# Side-chain changes in an antibody Fv directed at Cas2

The target was the CRISPR-associated endoribonuclease Cas2 from Ferroacidibacillus organovorans.

Target sequence (residues cited without a prefix): MAIGRSFYLICYDIRDQKRWRKCHKLLKSYGAPLQYSIFQCHLSKTTMSKLRWELSVIFAEEDSLLIAPIHDADVNRIVQWNVKNIIEKKEDRFKLF

Starting Fv (heavy chain H: and light chain L:, each numbered sequentially): VH: DVQLKQSGSSLVQPSQSLSVTCTVSGFSLTGYYVHWVRQSPGKGLEWLGVIYILGNTDYNAAFISRLSITKDNSKSQVFFKMNSLQARDTAIYYCARERFDLDADDGIDYWGQGTSVTVSS VL: DIQVTQTPSSLSASLGGKVTITCKTSQDVYNFLAWYQHKPGKGPRLLIHYASTLQPGIPSRFSGSGSGRDYSFSISNLEPEDIATYYCLQDFPSDTFGGGTKLEIK

Here is the predicted structure of the unmutated complex.
Amino acid sequence: MAIGRSFYLICYDIRDQKRWRKCHKLLKSYGAPLQYSIFQCHLSKTTMSKLRWELSVIFAEEDSLLIAPIHDADVNRIVQWNVKNIIEKKEDRFKLF
Amino acid sequence: DVQLKQSGSSLVQPSQSLSVTCTVSGFSLTGYYVHWVRQSPGKGLEWLGVIYILGNTDYNAAFISRLSITKDNSKSQVFFKMNSLQARDTAIYYCARERFDLDADDGIDYWGQGTSVTVSS
Amino acid sequence: DIQVTQTPSSLSASLGGKVTITCKTSQDVYNFLAWYQHKPGKGPRLLIHYASTLQPGIPSRFSGSGSGRDYSFSISNLEPEDIATYYCLQDFPSDTFGGGTKLEIK
């Protein structure tokens, strides 16, 4: 039984410049930006739970957050055009994801 | 209390590599980002890169092809490596801590003592 | 990459006077710009972050302002301890220092 990490898209809309910067810098620790307010992450459920809590500390009522898990079978089916940090499954030679 | 102590070579021949180790105390690398910055004659301060809490990195585009930042949280060490040094890379190299606090303002607050690097021509 | 142009490269001013340093960025940086003081033999010292917010413990004679692509930093009532090189740092989405301004006091 594979116990491990899932891919997530994390999309946010933050109405305050300071909170937006804070969120972006938090997410740099967990994943890589795909667009201005969209990150990919490859995390365990436990780590995602920690990230969700940290995001809840940053976000205000006017902000919005979308976290979409991506099933492993679908990762290579994602259509990507001009993406700086492509989403892909990699061999187990990356120690950071 | 909070301290960043740097080691590494001081004199490097052209085309060789620079390695600097930044050993931290008074805080955990699992809670802070570490930046690398250099001060060169005539150019002042120049940002080189950062390593984030989980080991992701960002690099200055001008250096990305020859720069590597890694860390070992259990040893409280950050490792800086830059390849293919030339005379223009003569500088003082610093590691620096960035506070990341969910409730407070951020900033690079503590700096290492600097590692003076001379690239002989 | 975001370009940061800091002017002037050097300044000379009298004690008790005021100086102003500017940084221009090649694109909007949304006030993600900080000001540092750097003296020989020491690491840089953060004075101002988010364009205008003074760090705790920094005297109010230091100030910052600006928005968009145009940012300013001022020191009033200049003191001998203010002799230093000053840098802006743009820190989003990447980090870029300005070229620096060497301040001398006559």

All structures and effects on binding were computed, not measured, and may be mistaken.

## 1. H:L102I and L:Y50R

Once H:L102I and L:Y50R were in the sequence, predicted affinity fell below that of the starting Fv, which remained the baseline. In CDR-H3, isoleucine kept E54, V57 and I58 but lost W53. In CDR-L2, arginine gave up a hydrogen bond to Q17 and brought a positive charge beside K18, a plausible source of repulsion.

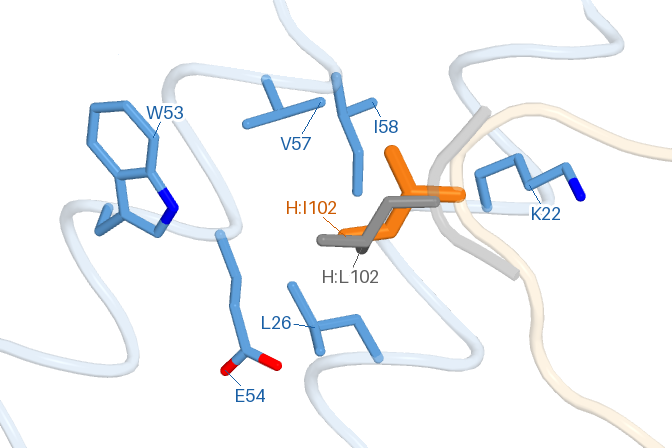
H:L102I near W53, E54, V57 and I58, with the old side chain gray, the new one orange and target residues blue. Only one of the repeated predictions is pictured each time, with dashes for its possible hydrogen bonds; only those that persist from model to model count as bonds in the text.

## 2. H:Y52S and H:D101N

With H:Y52S and H:D101N in place, modelled binding was weaker than for the baseline. The CDR-H2 tyrosine had rested against K28 and S29, whereas serine reached only S29. H:N101 preserved the CDR-H3 backbone hydrogen bond to K22, but either the missing ring or the missing negative charge could have mattered.

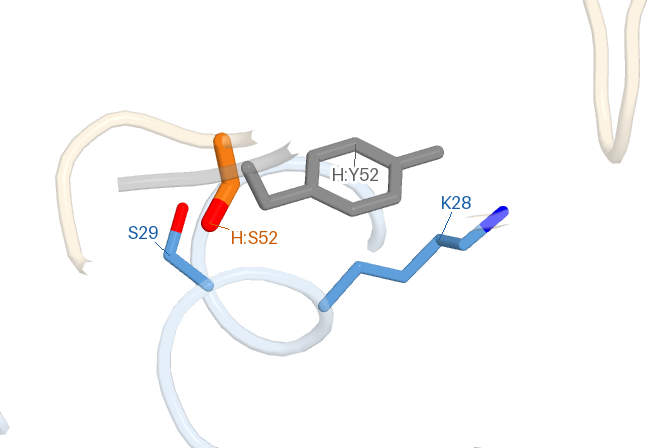
H:Y52S beside target K28 and S29.

## 3. H:Y52D and L:N31T

After H:Y52D and L:N31T, computed affinity was lower. Aspartate hydrogen-bonded to S29 but left K28, and H:N56 lost its bond to the K28 backbone. Neither residue at L:31, in CDR-L1, engaged the target steadily, so removal of the tyrosine ring was the likelier cause.

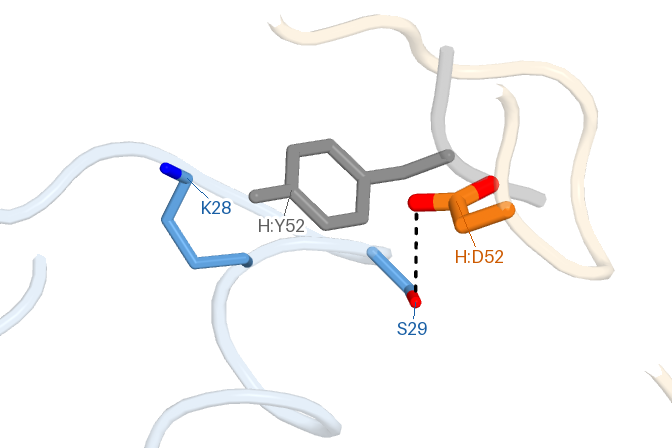
H:Y52D beside target K28 and S29.

## 4. H:Y33F and H:I53L

The variant with H:Y33F and H:I53L was expected to bind more strongly, and it became the baseline. In CDR-H1, phenylalanine exchanged a hydrogen bond to the K25 backbone for packing against that residue. In CDR-H2, where isoleucine had only grazed S29, leucine lay against it and hydrogen-bonded to it through its own backbone. A closer fit along this helix may have helped, although neither change was tested alone.

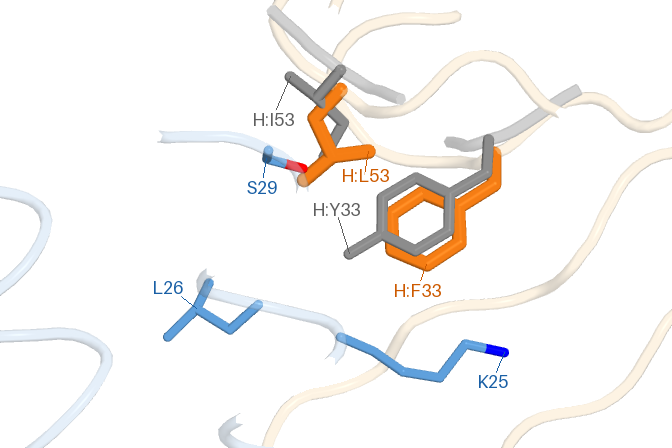
H:Y33F and H:I53L with target K25, L26 and S29.

## 5. H:F33D and H:A104L

The design combining H:F33D and H:A104L was predicted to bind less tightly than the baseline. Aspartate lost the K25 contact and merely brushed S29, forming no salt bridge despite the nearby lysine. In CDR-H3, leucine kept the backbone bond to K22, which pointed tentatively to H:33 as the source of the loss.

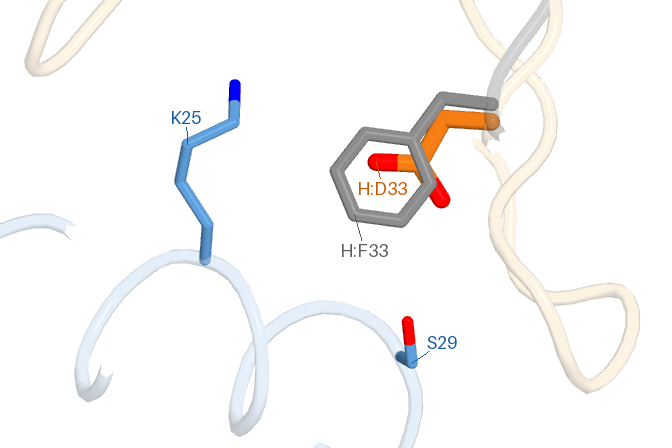
H:F33D near target K25 and S29.

## 6. H:D103R and L:F92D

The binder bearing H:D103R and L:F92D held the target better in the model and became the baseline. In CDR-H3, arginine reached V57, where aspartate had had no stable partner. In CDR-L3, aspartate kept R21 but surrendered the ring's contacts with W20, H24 and K25.

Nearby, H:D106 gained a salt bridge to K25 and L:D91 a backbone bond to R21, while the H:E98 bridge to R21 and the L:Y50 bond to Q17 disappeared. This mixed exchange did not clearly explain the gain.

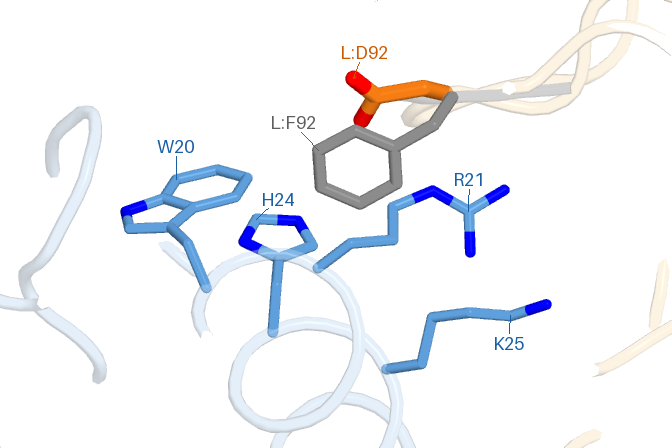
L:F92D with target W20, R21, H24 and K25.

## 7. H:L54T

Once H:L54T was introduced, predicted affinity was essentially unchanged, and leucine was retained. Threonine stayed against S29 and hydrogen-bonded to its backbone but lost Y30, while its CDR-H2 neighbour H:N56 lost a bond to G31. The new polar contact may have offset these losses.

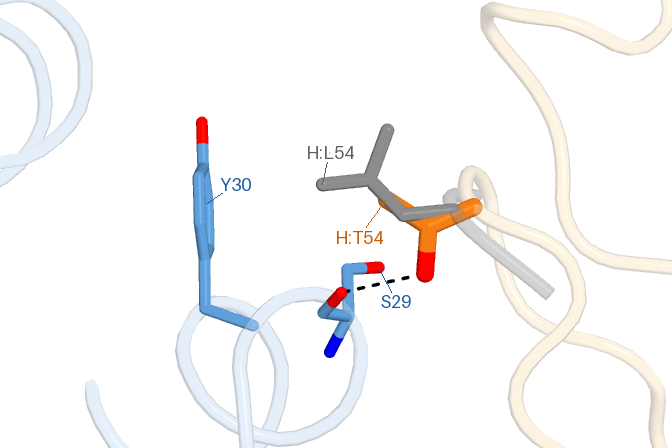
H:L54T beside target S29 and Y30.

## 8. H:F33W and L:Y50T

With H:F33W and L:Y50T in place, computed binding was weaker than for the baseline. Tryptophan touched S29 as well as K25, but H:L53 and H:L54 lost their hold on S29, suggesting that the larger ring crowded CDR-H2. Threonine at L:50 no longer reached K18. A new salt bridge from L:D91 to K25 apparently did not compensate.

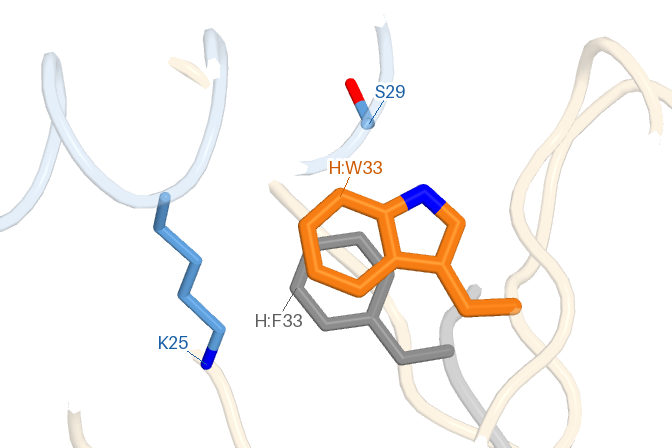
H:F33W near target K25 and S29.

## 9. H:A104S

After H:A104S, modelled affinity was about the same, and the baseline stood. Both residues bonded to K22 through the CDR-H3 backbone, which probably left the added hydroxyl little to contribute.

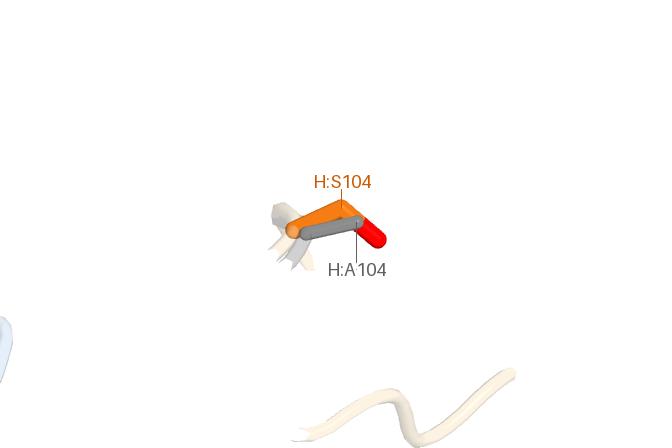
H:A104S, with no target residue close enough to be drawn.

## 10. H:D105Y and L:Y50F

The variant with H:D105Y and L:Y50F was expected to bind on par with the baseline and was not adopted. In CDR-H3, tyrosine replaced the K18 salt bridge with a hydrogen bond to that residue's backbone and packing along K18 and K22, while H:D106 lost its bridge to K25. Phenylalanine at L:50 still met K18. Lysine's long hydrocarbon stem can support a ring, so packing may have made up for lost charge pairing.

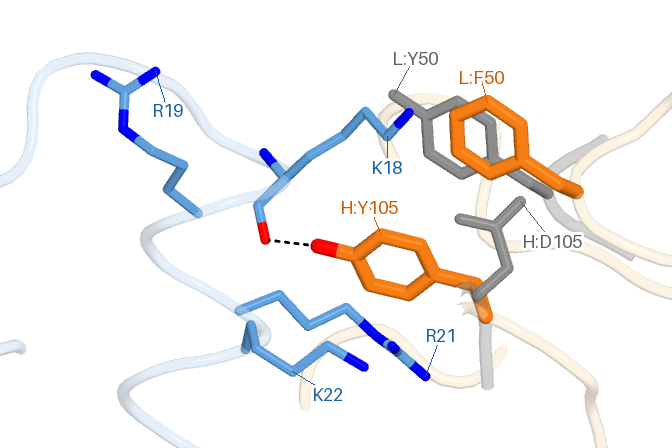
H:D105Y and L:Y50F with target K18, R19, R21 and K22.

## 11. H:F100K and L:Y30M

The design combining H:F100K and L:Y30M was predicted to bind far less tightly than the baseline. The CDR-H3 phenylalanine had nestled among K22, K25 and L26, whereas lysine made only glancing contact with L26. Methionine preserved the CDR-L1 contact with Q17. The large loss therefore probably came from replacing a well-packed ring with a positive charge among target lysines.

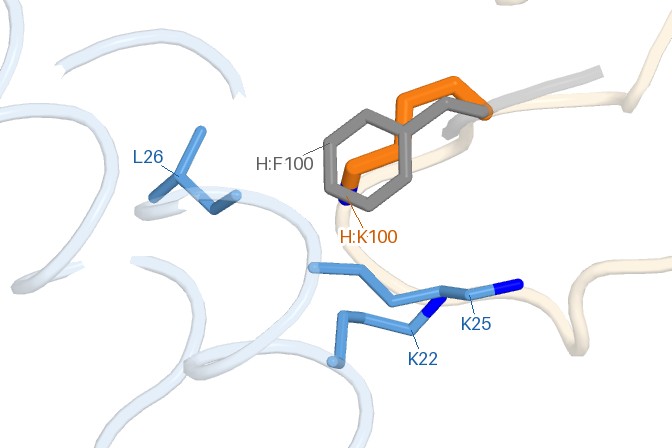
H:F100K among target K22, K25 and L26.

## 12. L:P93I

The binder bearing L:P93I adhered better in the prediction and became the baseline. Proline had made no lasting contact, but isoleucine lay against W20 and H24, the surface that CDR-L3 had vacated in design 6. Covering these rings with a hydrophobic side chain probably supplied the gain. It came even though H:F33 lost K25 and L:D91 lost its salt bridge to R21, while L:D92 switched from packing against R21 to a backbone bond.

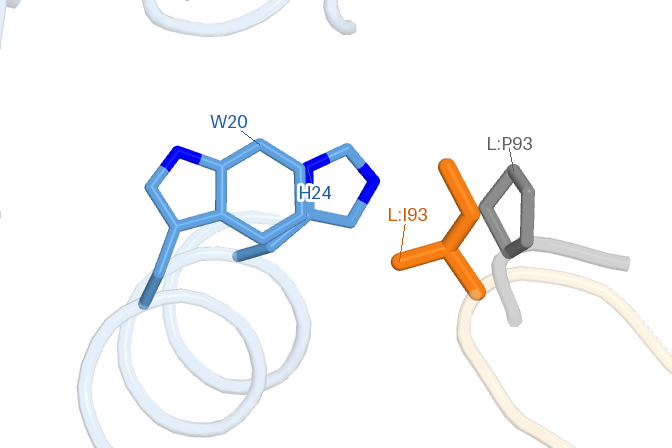
L:P93I beside target W20 and H24.

## 13. H:R103T

Once H:R103T was in the sequence, computed affinity stayed level, and arginine was kept. Threonine scarcely reached V57, suggesting that neither arginine's contact there nor its charge contributed much.

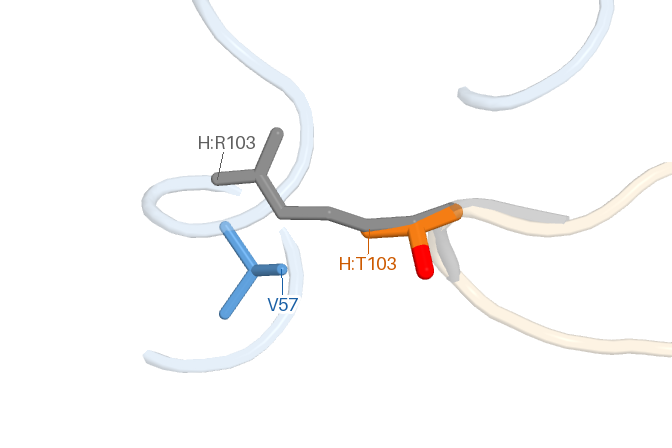
H:R103T near target V57.

## 14. H:N56G and H:D58S

With H:N56G and H:D58S in CDR-H2, predicted binding was weaker than for the baseline. Glycine removed the hydrogen bonds to the backbones of K28, S29 and G31, where the target helix gave way to a loop. Serine reduced the K28 salt bridge to a hydrogen bond. Either loss could have been responsible, and the return of H:F33 to K25 did not rescue the design.

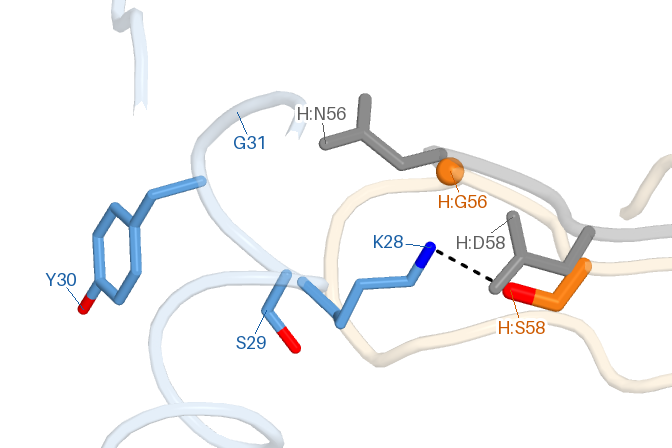
H:N56G and H:D58S with target K28, S29, Y30 and G31.

## 15. H:L102I

After H:L102I alone, modelled affinity was much the same, and leucine stayed. Isoleucine lost L26 but held W53, E54, V57 and I58. This tolerance implicated L:Y50R in the result of design 1, although the baseline had since changed.

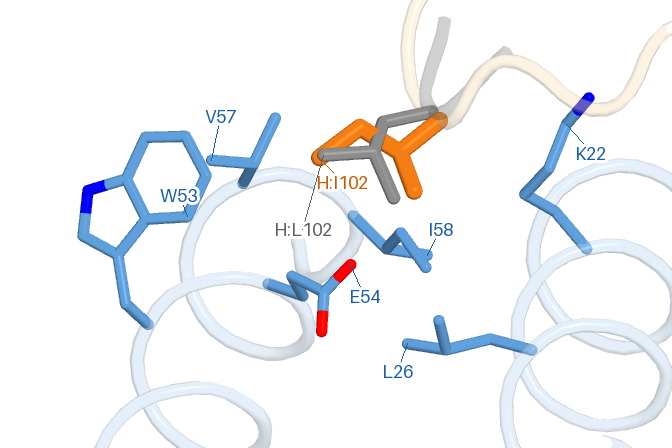
H:L102I with target L26, W53, E54, V57 and I58.

## 16. L:D92H

The L:D92H variant was expected to match the baseline in binding and was not carried forward. Histidine kept the backbone bond to R21, while L:D91 regained its R21 salt bridge, H:F33 met K25 and L:F32 met Q17. A negative charge at L:92 thus appeared dispensable.

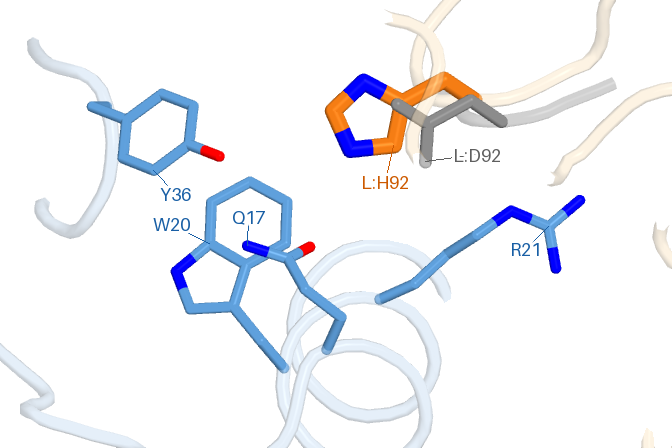
L:D92H near target Q17, W20, R21 and Y36.

## 17. L:F32W

The L:F32W design was predicted to bind about as tightly as the baseline, which was retained. In CDR-L1, tryptophan preserved the packing against K18 and R21, and both it and L:D92 gained hydrogen bonds to Q17. These brought no evident benefit, perhaps because they only replaced bonds to water.

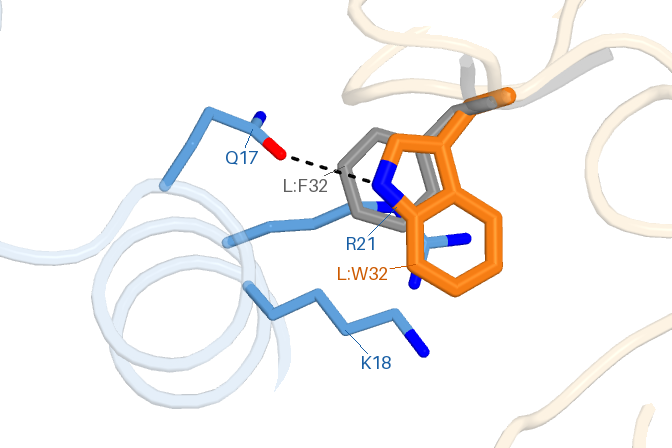
L:F32W beside target Q17, K18 and R21.

## 18. L:F32H

The binder bearing L:F32H held the target about as well as the baseline in the model, and phenylalanine was kept. Histidine bonded to Q17 and stayed against R21 but lost K18. L:D92 gained a bond to Q17 and a salt bridge to R21, whereas H:L54 lost S29 and H:N56 lost G31. The gains and losses seemed to cancel.

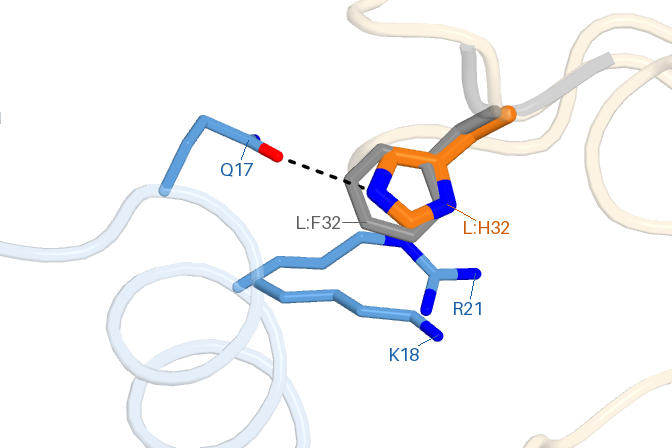
L:F32H beside target Q17, K18 and R21.

## The final design and the preferences of the target

The best design was design 12, which carried H:Y33F, H:I53L, H:D103R, L:F92D and L:P93I. It was predicted to bind far better than the starting Fv, and its interface was modelled with confidence.

Final sequence: VH: DVQLKQSGSSLVQPSQSLSVTCTVSGFSLTGYFVHWVRQSPGKGLEWLGVIYLLGNTDYNAAFISRLSITKDNSKSQVFFKMNSLQARDTAIYYCARERFDLRADDGIDYWGQGTSVTVSS VL: DIQVTQTPSSLSASLGGKVTITCKTSQDVYNFLAWYQHKPGKGPRLLIHYASTLQPGIPSRFSGSGSGRDYSFSISNLEPEDIATYYCLQDDISDTFGGGTKLEIK

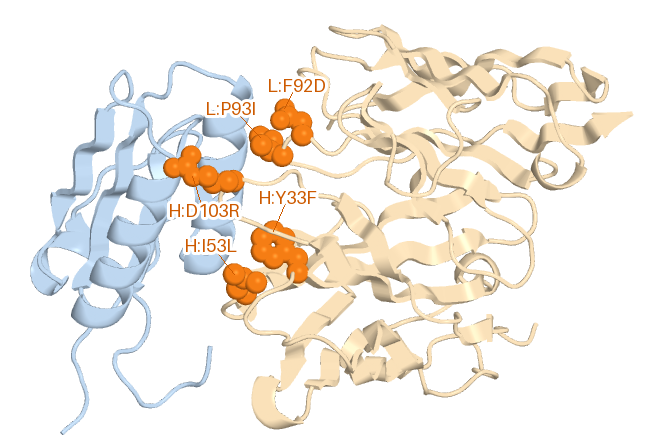
The final complex, with the target pale blue, the binder pale orange and the side chains that differ from the start as orange spheres.

The predictions favored aromatic and aliphatic packing on this basic, largely helical surface. Rings suited H:100 among K22, K25 and L26, H:52 against K28 and S29, and L:50 against K18. Leucine or isoleucine suited H:102, against W53, E54, V57 and I58. Isoleucine at L:93, over W20 and H24, was the only gain traced to a single change, while H:F33 and H:L53 were favored as a pair.

Around this packing, the acidic H:D58, H:E98, H:D105 and H:D106 paired with the basic K18, R21, K22, K25 and K28, and H:N56 bonded to the target backbone. H:54, H:103, H:104, H:105, L:32 and L:92 tolerated the alternatives tried.

Although the evidence came from paired changes, the predictions favored avoiding positive charges beside target lysines, above all at H:100 but also at L:50. They likewise argued against small residues at H:52 or L:50, aspartate or tryptophan at H:33, and giving up H:N56 and H:D58 together.